Antibody Fv against an S1 motif domain-containing protein from Smithella

The target is an S1 motif domain-containing protein from an unclassified Smithella bacterium; S1 domains are a widespread fold best known for binding RNA. The sequence used here may be only one domain of the full protein. The binder is an antibody Fv, a heavy and a light variable domain. All structures, and all judgements of better or worse binding, came from computation on modelled complexes; nothing here was measured.

Target sequence: MISFFFKIGKAFLKYSNHPITIPRVHYTRLVDQIYESTGKKTTKVRITPPNGRILNGEIYYGIAGYGPFYQIKVLGSYPSDHFGNVKIGSILQVAIKKIGDKIHVIIEEDVKLAMKIDLTSQI
Starting binder, heavy and light chains: VH: EVQLQQSGAELVRPGASVKLSCKASGYLTPHTYFHWVKQTPVHGLEWIGAILHDGSYSVYNQKFKGKATLTADISSTTAYMELRSLTSEDSAVYFCISHDPDDGPDYWGQGTTLTVSS VL: DIVMTQSPSSLAVSAGEKVTLSCKSSQSLLDSGNDINYLAWYQQKPGLSPTLLIYWGSDRNSGVPDRFTGSGSGTDFTLTITSVQAEDLAVYYCKQEAGPITFGGGTKLEIK

Folding the sequences together gives this model.
Amino acid sequence: MISFFFKIGKAFLKYSNHPITIPRVHYTRLVDQIYESTGKKTTKVRITPPNGRILNGEIYYGIAGYGPFYQIKVLGSYPSDHFGNVKIGSILQVAIKKIGDKIHVIIEEDVKLAMKIDLTSQI
Amino acid sequence: EVQLQQSGAELVRPGASVKLSCKASGYLTPHTYFHWVKQTPVHGLEWIGAILHDGSYSVYNQKFKGKATLTADISSTTAYMELRSLTSEDSAVYFCISHDPDDGPDYWGQGTTLTVSS
Amino acid sequence: DIVMTQSPSSLAVSAGEKVTLSCKSSQSLLDSGNDINYLAWYQQKPGLSPTLLIYWGSDRNSGVPDRFTGSGSGTDFTLTITSVQAEDLAVYYCKQEAGPITFGGGTKLEIK
């Protein structure tokens, strides 16, 4: 499992795919433990935002002038209120976990993330 | 808001090395990079490379590989650029820049003037 | 490398006039995955560091007067300054970060 805090910036609020850049410190674990060293780059995920309404998403692999990066993105066009009453500087807790053959992204206020992980693990 | 304080002007001999510093104040995110840019009248603004604020990842303009080495110290929030085998072509103003790609805006230091003179 | 071409190389105008500065890239700067143009505009006043005016093609940086407007997409970008003031004397640069970062050659703006 990967877990990190995400500080909401301008890109997340501006774009309906709500990009969340994964901190580079997690890239080795993402490839080795979540992707299980399959060589996958961009892959489909299920996103559980704070309102609980599961969204289709991806972990997007991109390359920019500062090198390759991974971003969690919603597939489709969704308003930011799926993520609660968020603004610039709001903090979200993000967890990435493989459950069976699926990659799940769980997004919550930091105090509630442990409860959501426990619910998804009870299958 | 990030403020960057660069080290003072340098006057050095050809063949020597120099290490320039850039100290950040304010809040840095896990995604924040320090970039270095060279400015000369002849070539304008040239990007040298970038380093993640914790020093764990760097990327260079191919032109500056072998000339520049980027390091960063997370505990002091300071980025460094070492320039080796100096020639008169290295005489320039060097800027450091902090940037979080998720945030859009970047922040520039005041610049450091390097003069390489025999 | 993505080549950035700015025009004109210099111009002089009277205070209160409207100016339009052009920046063209050799490749598209639009990230279709994000719908972001990786193009920024900077102002460098004499003896000072560059300062950010516009990022993502059209987003004005905090504290930048609304007389500065970035527009365009893909390969063709424009910085427009309405009602130019004496303090706008500077060199203006565009920069891309869709690939290894490159800058335009700059446009020198003078006020008569």

Residues are numbered sequentially along each chain, not by an antibody scheme. The site on the target combined a basic helix (Lys10, Ala11, Lys14), a loop running through Thr21 to Pro23 with Arg24 beside it, a second loop around Gly65 and Tyr66, and strand residues including Phe6 and Lys73. In the starting model, the heavy chain covered Thr21, Pro23, Arg24 and Tyr66, while the light chain lay over Lys10, Lys14, Tyr15, Gly65 and Lys73. This design was the first baseline. Each variant was compared with the baseline of its moment and replaced it only if it was predicted to bind better.

The first variant carried light Glu97Ile/Gly99Phe, both in CDR-L3. The backbone of Glu97 paired with the backbone of target Gly65, and Gly99 lay close to the same glycine. Here is what the two mutations were predicted to do to this binder: they lowered affinity, and the baseline stayed. The model gave no reliable placement for the new residues. Bulkier side chains may have crowded this close backbone contact, but the two mutations were not separated.

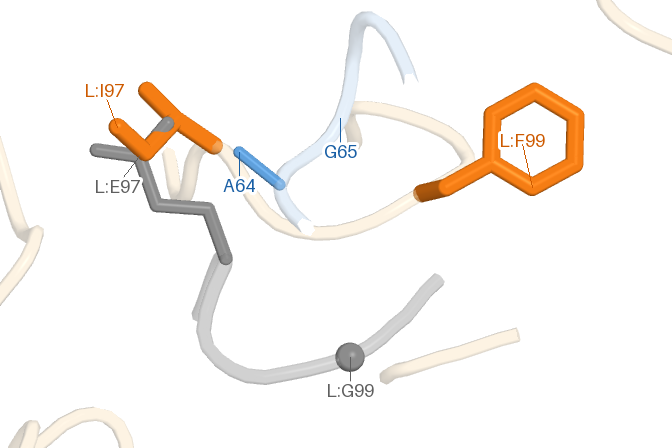
Light Glu97Ile/Gly99Phe near target Ala64 and Gly65, with the old side chains in gray, the new ones in orange and the target residues in blue. Only one of the repeated predictions is pictured each time, with dashes for its possible hydrogen bonds; the text counts only contacts that most of the models share.

Next came light Asn34Asp/Ala98Ser. Asn34, in CDR-L1, hydrogen-bonded to target Lys73, and Ala98, in CDR-L3, grazed Ile63, Ala64 and Gly65. This variant of the binder was predicted to lose affinity and was dropped. Its pose was too uncertain to read contacts from. An acid near a lysine looks favorable on charge alone, so the contacts do not explain the result.

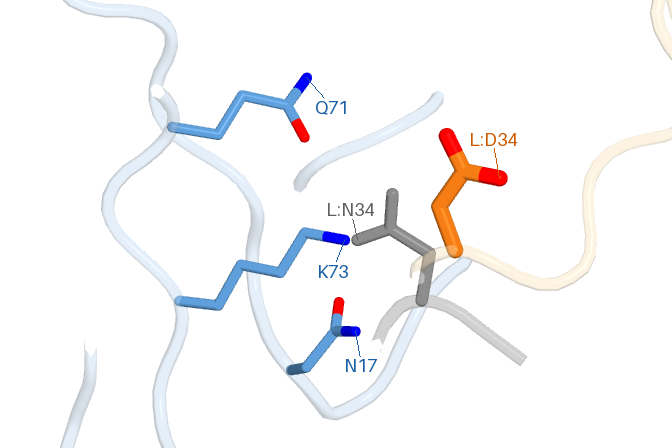
Light Asn34Asp near target Asn17, Gln71 and Lys73.

A triple variant followed: light Asp35Val/Ile36Arg/Asp59Lys. Asp35 made marginal contact with target Tyr15, Ile36 packed against that tyrosine, and Asp59, in CDR-L2, formed a salt bridge with Lys14. With these mutations introduced, the predicted verdict for binding was a large impairment, and the baseline was kept. The new contacts could not be placed with confidence. Lys59 would put like charge near Lys14, a probable source of repulsion, though the three mutations cannot be told apart.

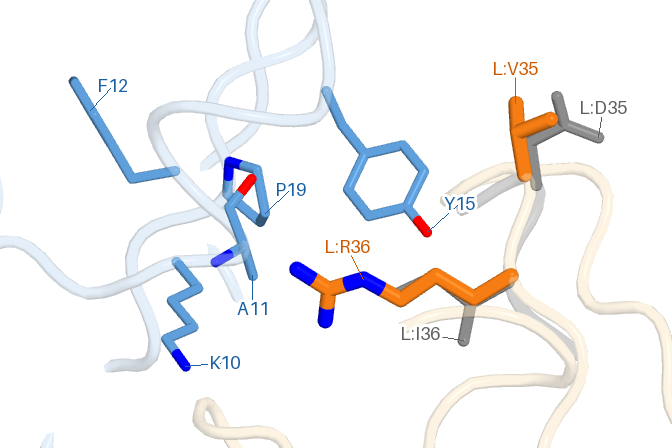
Light Ile36Arg and Asp35Val, laid onto the earlier design's pose, near target Lys10, Ala11, Phe12, Tyr15 and Pro19.

Heavy Leu52Glu was then paired with light Asp59Glu. Leu52, in CDR-H2, packed on target Arg24, and Asp59 held its salt bridge with Lys14. The predicted outcome was a destabilized complex, so neither mutation was carried forward. No dependable interface emerged from the model. Both new residues are acids facing basic ones, so charge does not account for the loss.

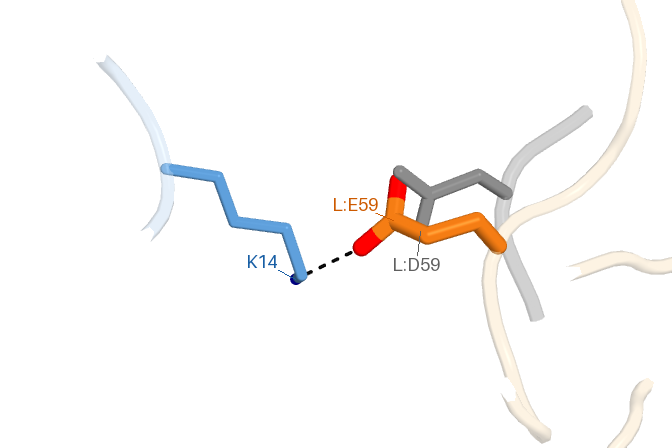
Light Asp59Glu near target Lys14.

Heavy His31Asn was tested alone. His31, in CDR-H1, hydrogen-bonded through its side chain to the backbone of target Thr21 and packed on Thr21 and Pro23. Next to the baseline, this variant was predicted to bind the target far better, and it became the new baseline. Asn31 kept the hydrogen bond and the packing on Thr21 but gave up Pro23, while heavy Asp102 gained packing on Phe6. A smaller, neutral polar side chain probably fits here while preserving the key bond.

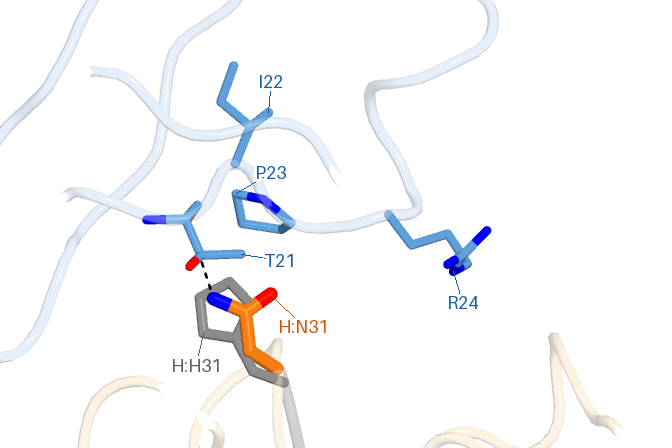
Heavy His31Asn near target Thr21, Ile22, Pro23 and Arg24.

From this baseline, heavy Asn31Asp/Tyr57His/Asp102Glu changed three contact residues. Asn31 held Thr21 as just described. Tyr57, in CDR-H2, packed on Arg24 and hydrogen-bonded to the backbone of Tyr66. Asp102, in CDR-H3, packed on Phe6, hydrogen-bonded to Thr21 and paired backbone to backbone with Lys10 and Ala11. Here is what the trio was predicted to do: it lowered affinity by a large margin, and the baseline stood. The new contacts were unresolved. Changing size or charge at three established contacts likely cost the fit, but no single mutation can be blamed.

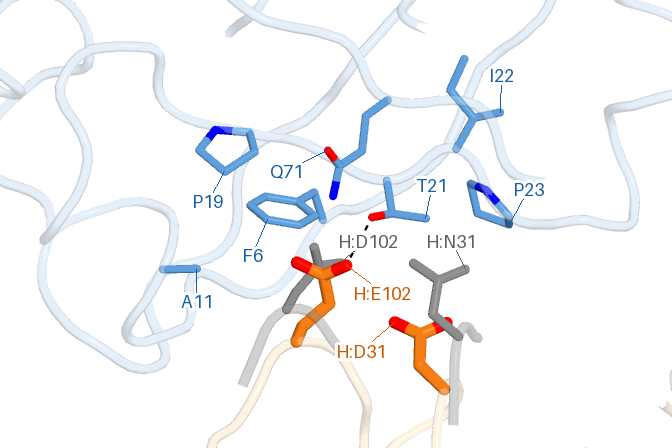
Heavy Asp102Glu and Asn31Asp near target Phe6, Ala11, Pro19, Thr21, Ile22, Pro23 and Gln71.

Heavy Tyr57Asn then changed one of those positions by itself, removing the tyrosine that touched Arg24 and the Tyr66 backbone. The variant was predicted to lose a great deal of affinity and was not adopted. Its pose was unreliable. Asparagine has no aromatic ring to cover Arg24, which is a likely reason for the loss.

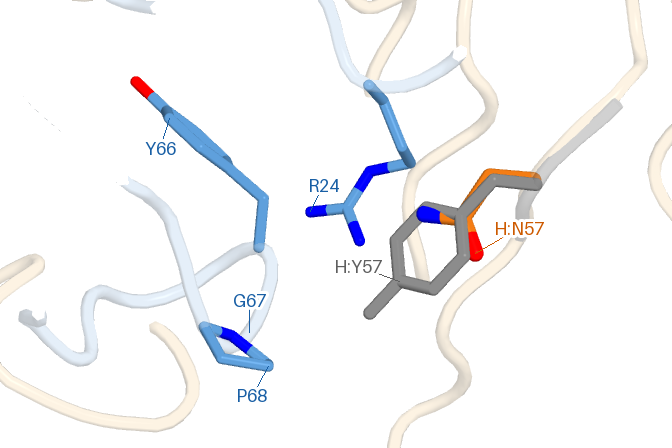
Heavy Tyr57Asn near target Arg24, Tyr66, Gly67 and Pro68.

Light Asn34Ser/Ile36Asn/Gly99Ile came next. Asn34 bonded to Lys73, Ile36 packed on Tyr15, and Gly99 sat close to Gly65. With the three introduced, the predicted verdict for binding was severe impairment, and the baseline was retained. The model left their contacts undefined. Serine is shorter than asparagine and may not reach Lys73, although the other two mutations could be equally responsible.

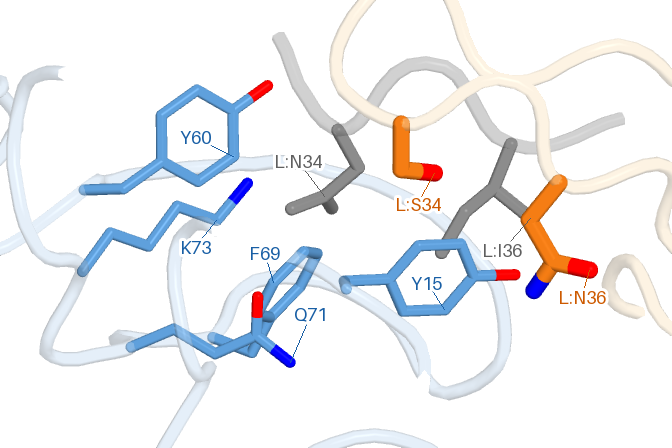
Light Asn34Ser and Ile36Asn near target Tyr15, Tyr60, Phe69, Gln71 and Lys73.

Light Asp31Glu/Ile36Lys altered two CDR-L1 positions. Asp31 hydrogen-bonded to target Tyr60, and Ile36 packed on Tyr15. The predicted outcome was a more stable complex with the target, and both mutations entered the baseline. Glu31 formed a salt bridge with Lys73, and Lys36 still packed on Tyr15. In exchange, light Gly33 and Asn34 lost their hydrogen bonds to Lys73, and heavy Thr29 lost its packing on Lys7. The longer acid probably reached Lys73 better, but the share of each mutation is unknown.

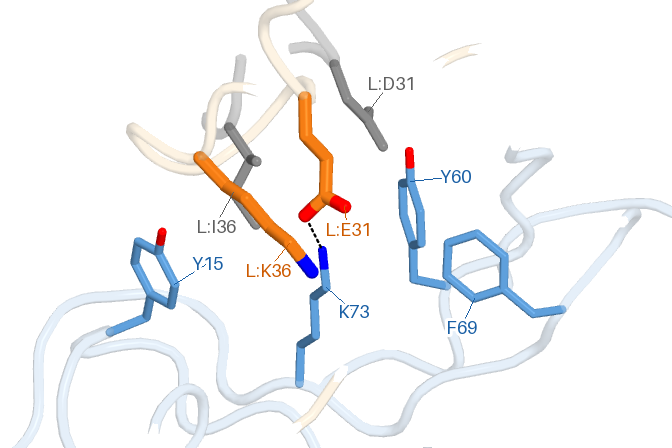
Light Asp31Glu/Ile36Lys near target Tyr15, Tyr60, Phe69 and Lys73.

Heavy Leu28Asn was joined with light Lys36Leu. Leu28, in CDR-H1, had no lasting contact with the target, while Lys36 packed on Tyr15. Next to the baseline, this variant was predicted to bind worse, and it was set aside. Asn28 only grazed Asp118 and Leu119, and Leu36 still packed on Tyr15. Light Tyr55 gained a hydrogen bond to Lys10, but heavy Tyr27 lost its packing on Lys7. That lost aromatic contact may have contributed.

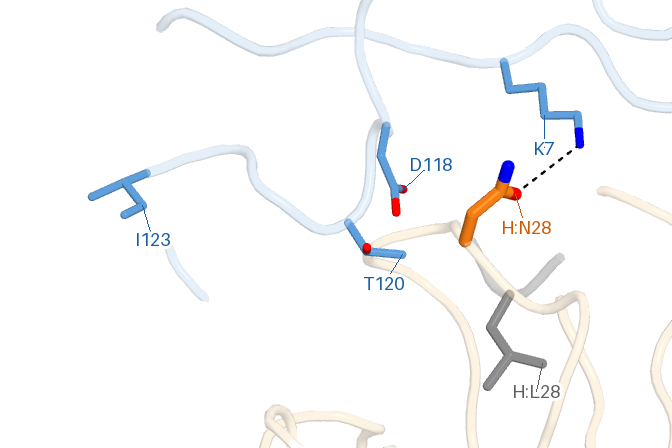
Heavy Leu28Asn near target Lys7, Asp118, Thr120 and Ile123.

Heavy Thr29Ser/Pro101Glu followed. Thr29 made slight contact with Lys7, and Pro101, in CDR-H3, packed on Tyr66. Here is what the pair was predicted to do to this binder: it lowered affinity sharply, leaving the baseline in place. Ser29 lost touch with the target, while Glu101 still packed on Tyr66. Heavy His35 also gained packing there, and Asp102 gained contacts with Thr21 but lost its backbone pairing with Lys10. A flexible, charged residue is probably a poorer partner for Tyr66 than rigid proline.

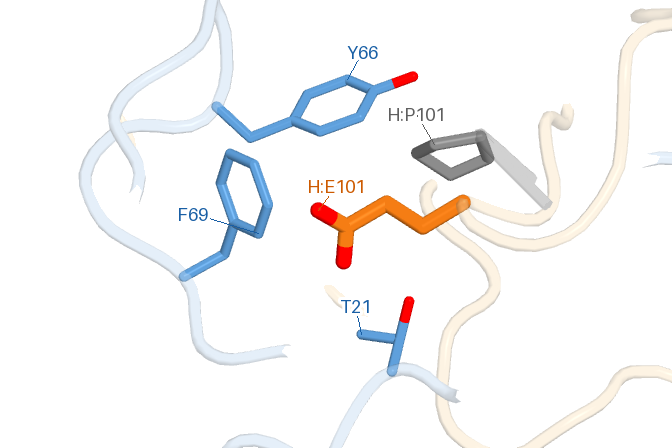
Heavy Pro101Glu near target Thr21, Tyr66 and Phe69.

Heavy Thr29Ser returned with light Asp59Ser. Thr29 again offered only a marginal touch on Lys7, and Asp59 packed on Lys14 and formed a salt bridge with it. The variant was predicted to lose affinity, and the baseline was unchanged. Ser59 made a hydrogen bond to Lys14 instead, Ser29 had no steady contact, and heavy Asn31 lost its bond to the Thr21 backbone. Neutral serine cannot replace a salt bridge, which may explain part of the loss.

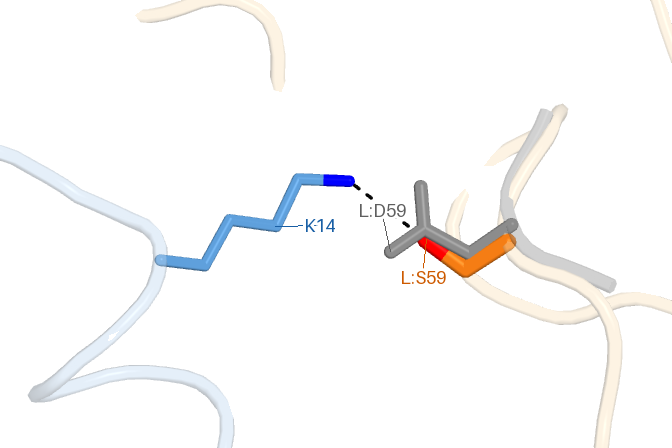
Light Asp59Ser near target Lys14.

Light Leu30Tyr, in CDR-L1, was a single mutation at a residue without steady target contact. With it introduced, the predicted verdict for binding was a large impairment, and Leu30 was kept. Tyr30 did not touch the target either. Its neighbor Glu31 moved from the salt bridge with Lys73 to contacts with Tyr60, and Gly33 regained a backbone hydrogen bond to Lys73. The bulkier ring may have shifted the loop, although the contact changes alone hardly explain so large a drop.

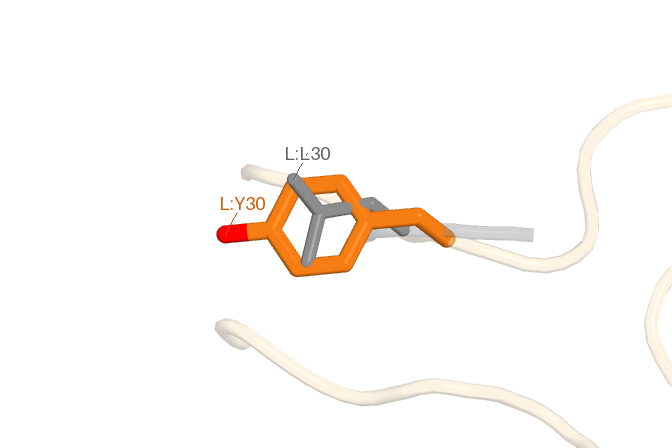
Light Leu30Tyr, with no target residue close enough to be drawn.

The next variant combined heavy His99Trp/Pro105Asp with light Glu97Asp. His99, in CDR-H3, had no steady contact, Pro105 brushed Lys10, and Glu97 paired through its backbone with Gly65. The predicted outcome was a more stable complex, and all three mutations joined the baseline. Trp99 packed on Tyr66, Asp105 still only brushed Lys10, and Asp97 kept the backbone pairing. Heavy Pro101 and Asp102 also gained contacts with Thr21. The large aromatic surface of Trp99 against Tyr66 is a plausible contributor, though it was not tested alone.

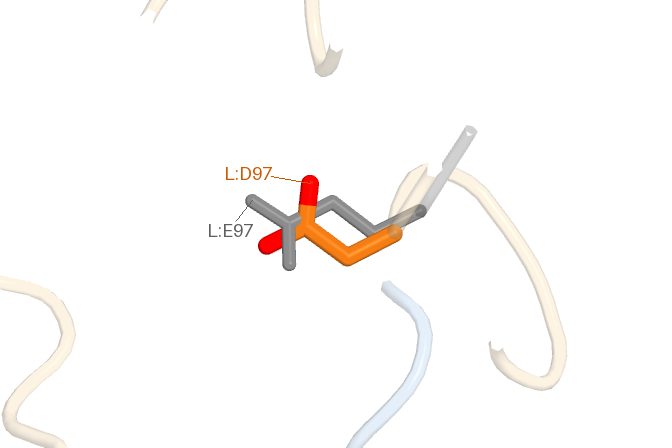
Light Glu97Asp, with no target residue close enough to be drawn.

Heavy Pro101Tyr was combined with light Asn61Glu/Ser62Tyr. Pro101 packed on Thr21 and Tyr66, while Asn61 and Ser62, in CDR-L2, lightly touched Lys10. Next to the baseline, this variant was predicted to bind far worse, so the baseline held. Glu61 gained a salt bridge with Lys10, Tyr62 had no steady contact, and Tyr101 kept both of proline's partners. However, Trp99 lost Tyr66, and Asp102 lost its packing on Thr21 and its bond to that residue's backbone. Bulky Tyr101 may have displaced these neighbors.

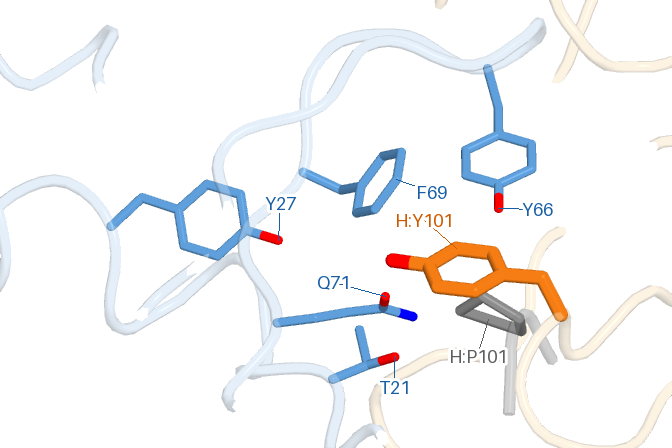
Heavy Pro101Tyr near target Thr21, Tyr27, Tyr66, Phe69 and Gln71.

Heavy Tyr57Phe came with light Asn34Asp/Lys36Ile. Tyr57 packed on Arg24 and bonded to the Tyr66 backbone, Asn34 now packed on Tyr15 and bonded to Asn17, and Lys36 packed on Tyr15. Here is what the trio was predicted to do: it lowered affinity, and none of it was kept. Phe57 still packed on Arg24 and Ile36 on Tyr15. Asp34 took up a salt bridge with Lys73, while Glu31 gave up its own and bonded to Tyr60. Phenylalanine lacks the hydroxyl needed for the Tyr66 bond, one likely cost among three changes.

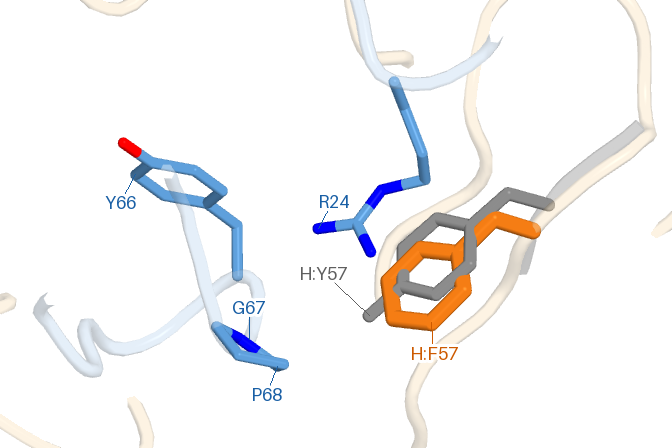
Heavy Tyr57Phe near target Arg24, Tyr66, Gly67 and Pro68.

Heavy Asp102Leu was paired with light Lys36Tyr. Asp102 packed on Phe6 and Thr21, hydrogen-bonded to Thr21, and paired through its backbone with Lys10 and Ala11; Lys36 packed on Tyr15. The variant was predicted to lose much of its affinity, and the baseline was not replaced. The model offered no trustworthy new contacts. Leucine cannot make the side-chain hydrogen bonds of aspartate, a probable reason, although Lys36Tyr may also have contributed.

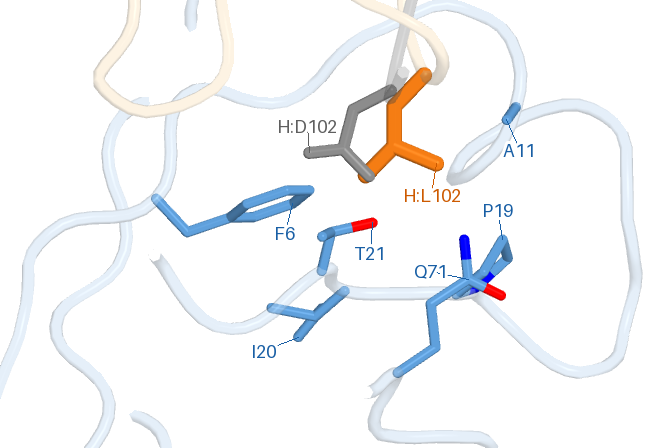
Heavy Asp102Leu near target Phe6, Ala11, Pro19, Ile20, Thr21 and Gln71.

The best design overall was therefore the baseline set by heavy His99Trp/Pro105Asp with light Glu97Asp, which also carried heavy His31Asn and light Asp31Glu/Ile36Lys. It was predicted to bind far better than the starting binder.

Final binder, heavy and light chains: VH: EVQLQQSGAELVRPGASVKLSCKASGYLTPNTYFHWVKQTPVHGLEWIGAILHDGSYSVYNQKFKGKATLTADISSTTAYMELRSLTSEDSAVYFCISWDPDDGDDYWGQGTTLTVSS VL: DIVMTQSPSSLAVSAGEKVTLSCKSSQSLLESGNDKNYLAWYQQKPGLSPTLLIYWGSDRNSGVPDRFTGSGSGTDFTLTITSVQAEDLAVYYCKQDAGPITFGGGTKLEIK

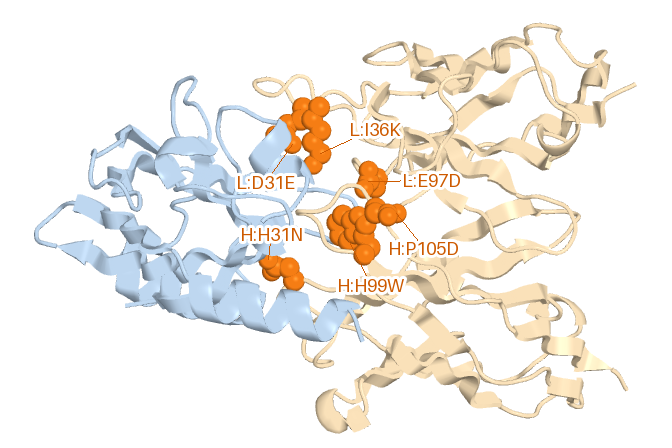
The whole final complex, with the target in pale blue, the binder in pale orange and the side chains that differ from the start as orange spheres.

What this target wants from a binder, as far as the predictions go, is a heavy chain that grips Thr21, Arg24 and Tyr66 and a light chain that answers the lysines. On the heavy chain, they favor a small, neutral polar residue at 31, where asparagine's benefit over histidine was seen in isolation. They favor tyrosine at 57, for its ring over Arg24 and its hydroxyl near Tyr66; asparagine there was costly by itself. Aspartate at 102 and proline at 101 are also favored, though their replacements were always tested in company. Tryptophan at 99 looks useful against Tyr66, with the same caution.

On the light chain, the predictions favor an acid at 31 that can reach Lys73, and aspartate at 59 facing Lys14; lysine, glutamate and serine at 59 all appeared in weaker combinations. Lysine at 36 and asparagine at 34 are the tentative choices beside Tyr15. Position 97 contributes through its backbone, and aspartate was tolerated there. What to avoid is bulk at 99 or 30, the latter shown by a single mutation, and positive charge facing Lys14. An added salt bridge is no guarantee either: some variants gained one and were still predicted to bind worse.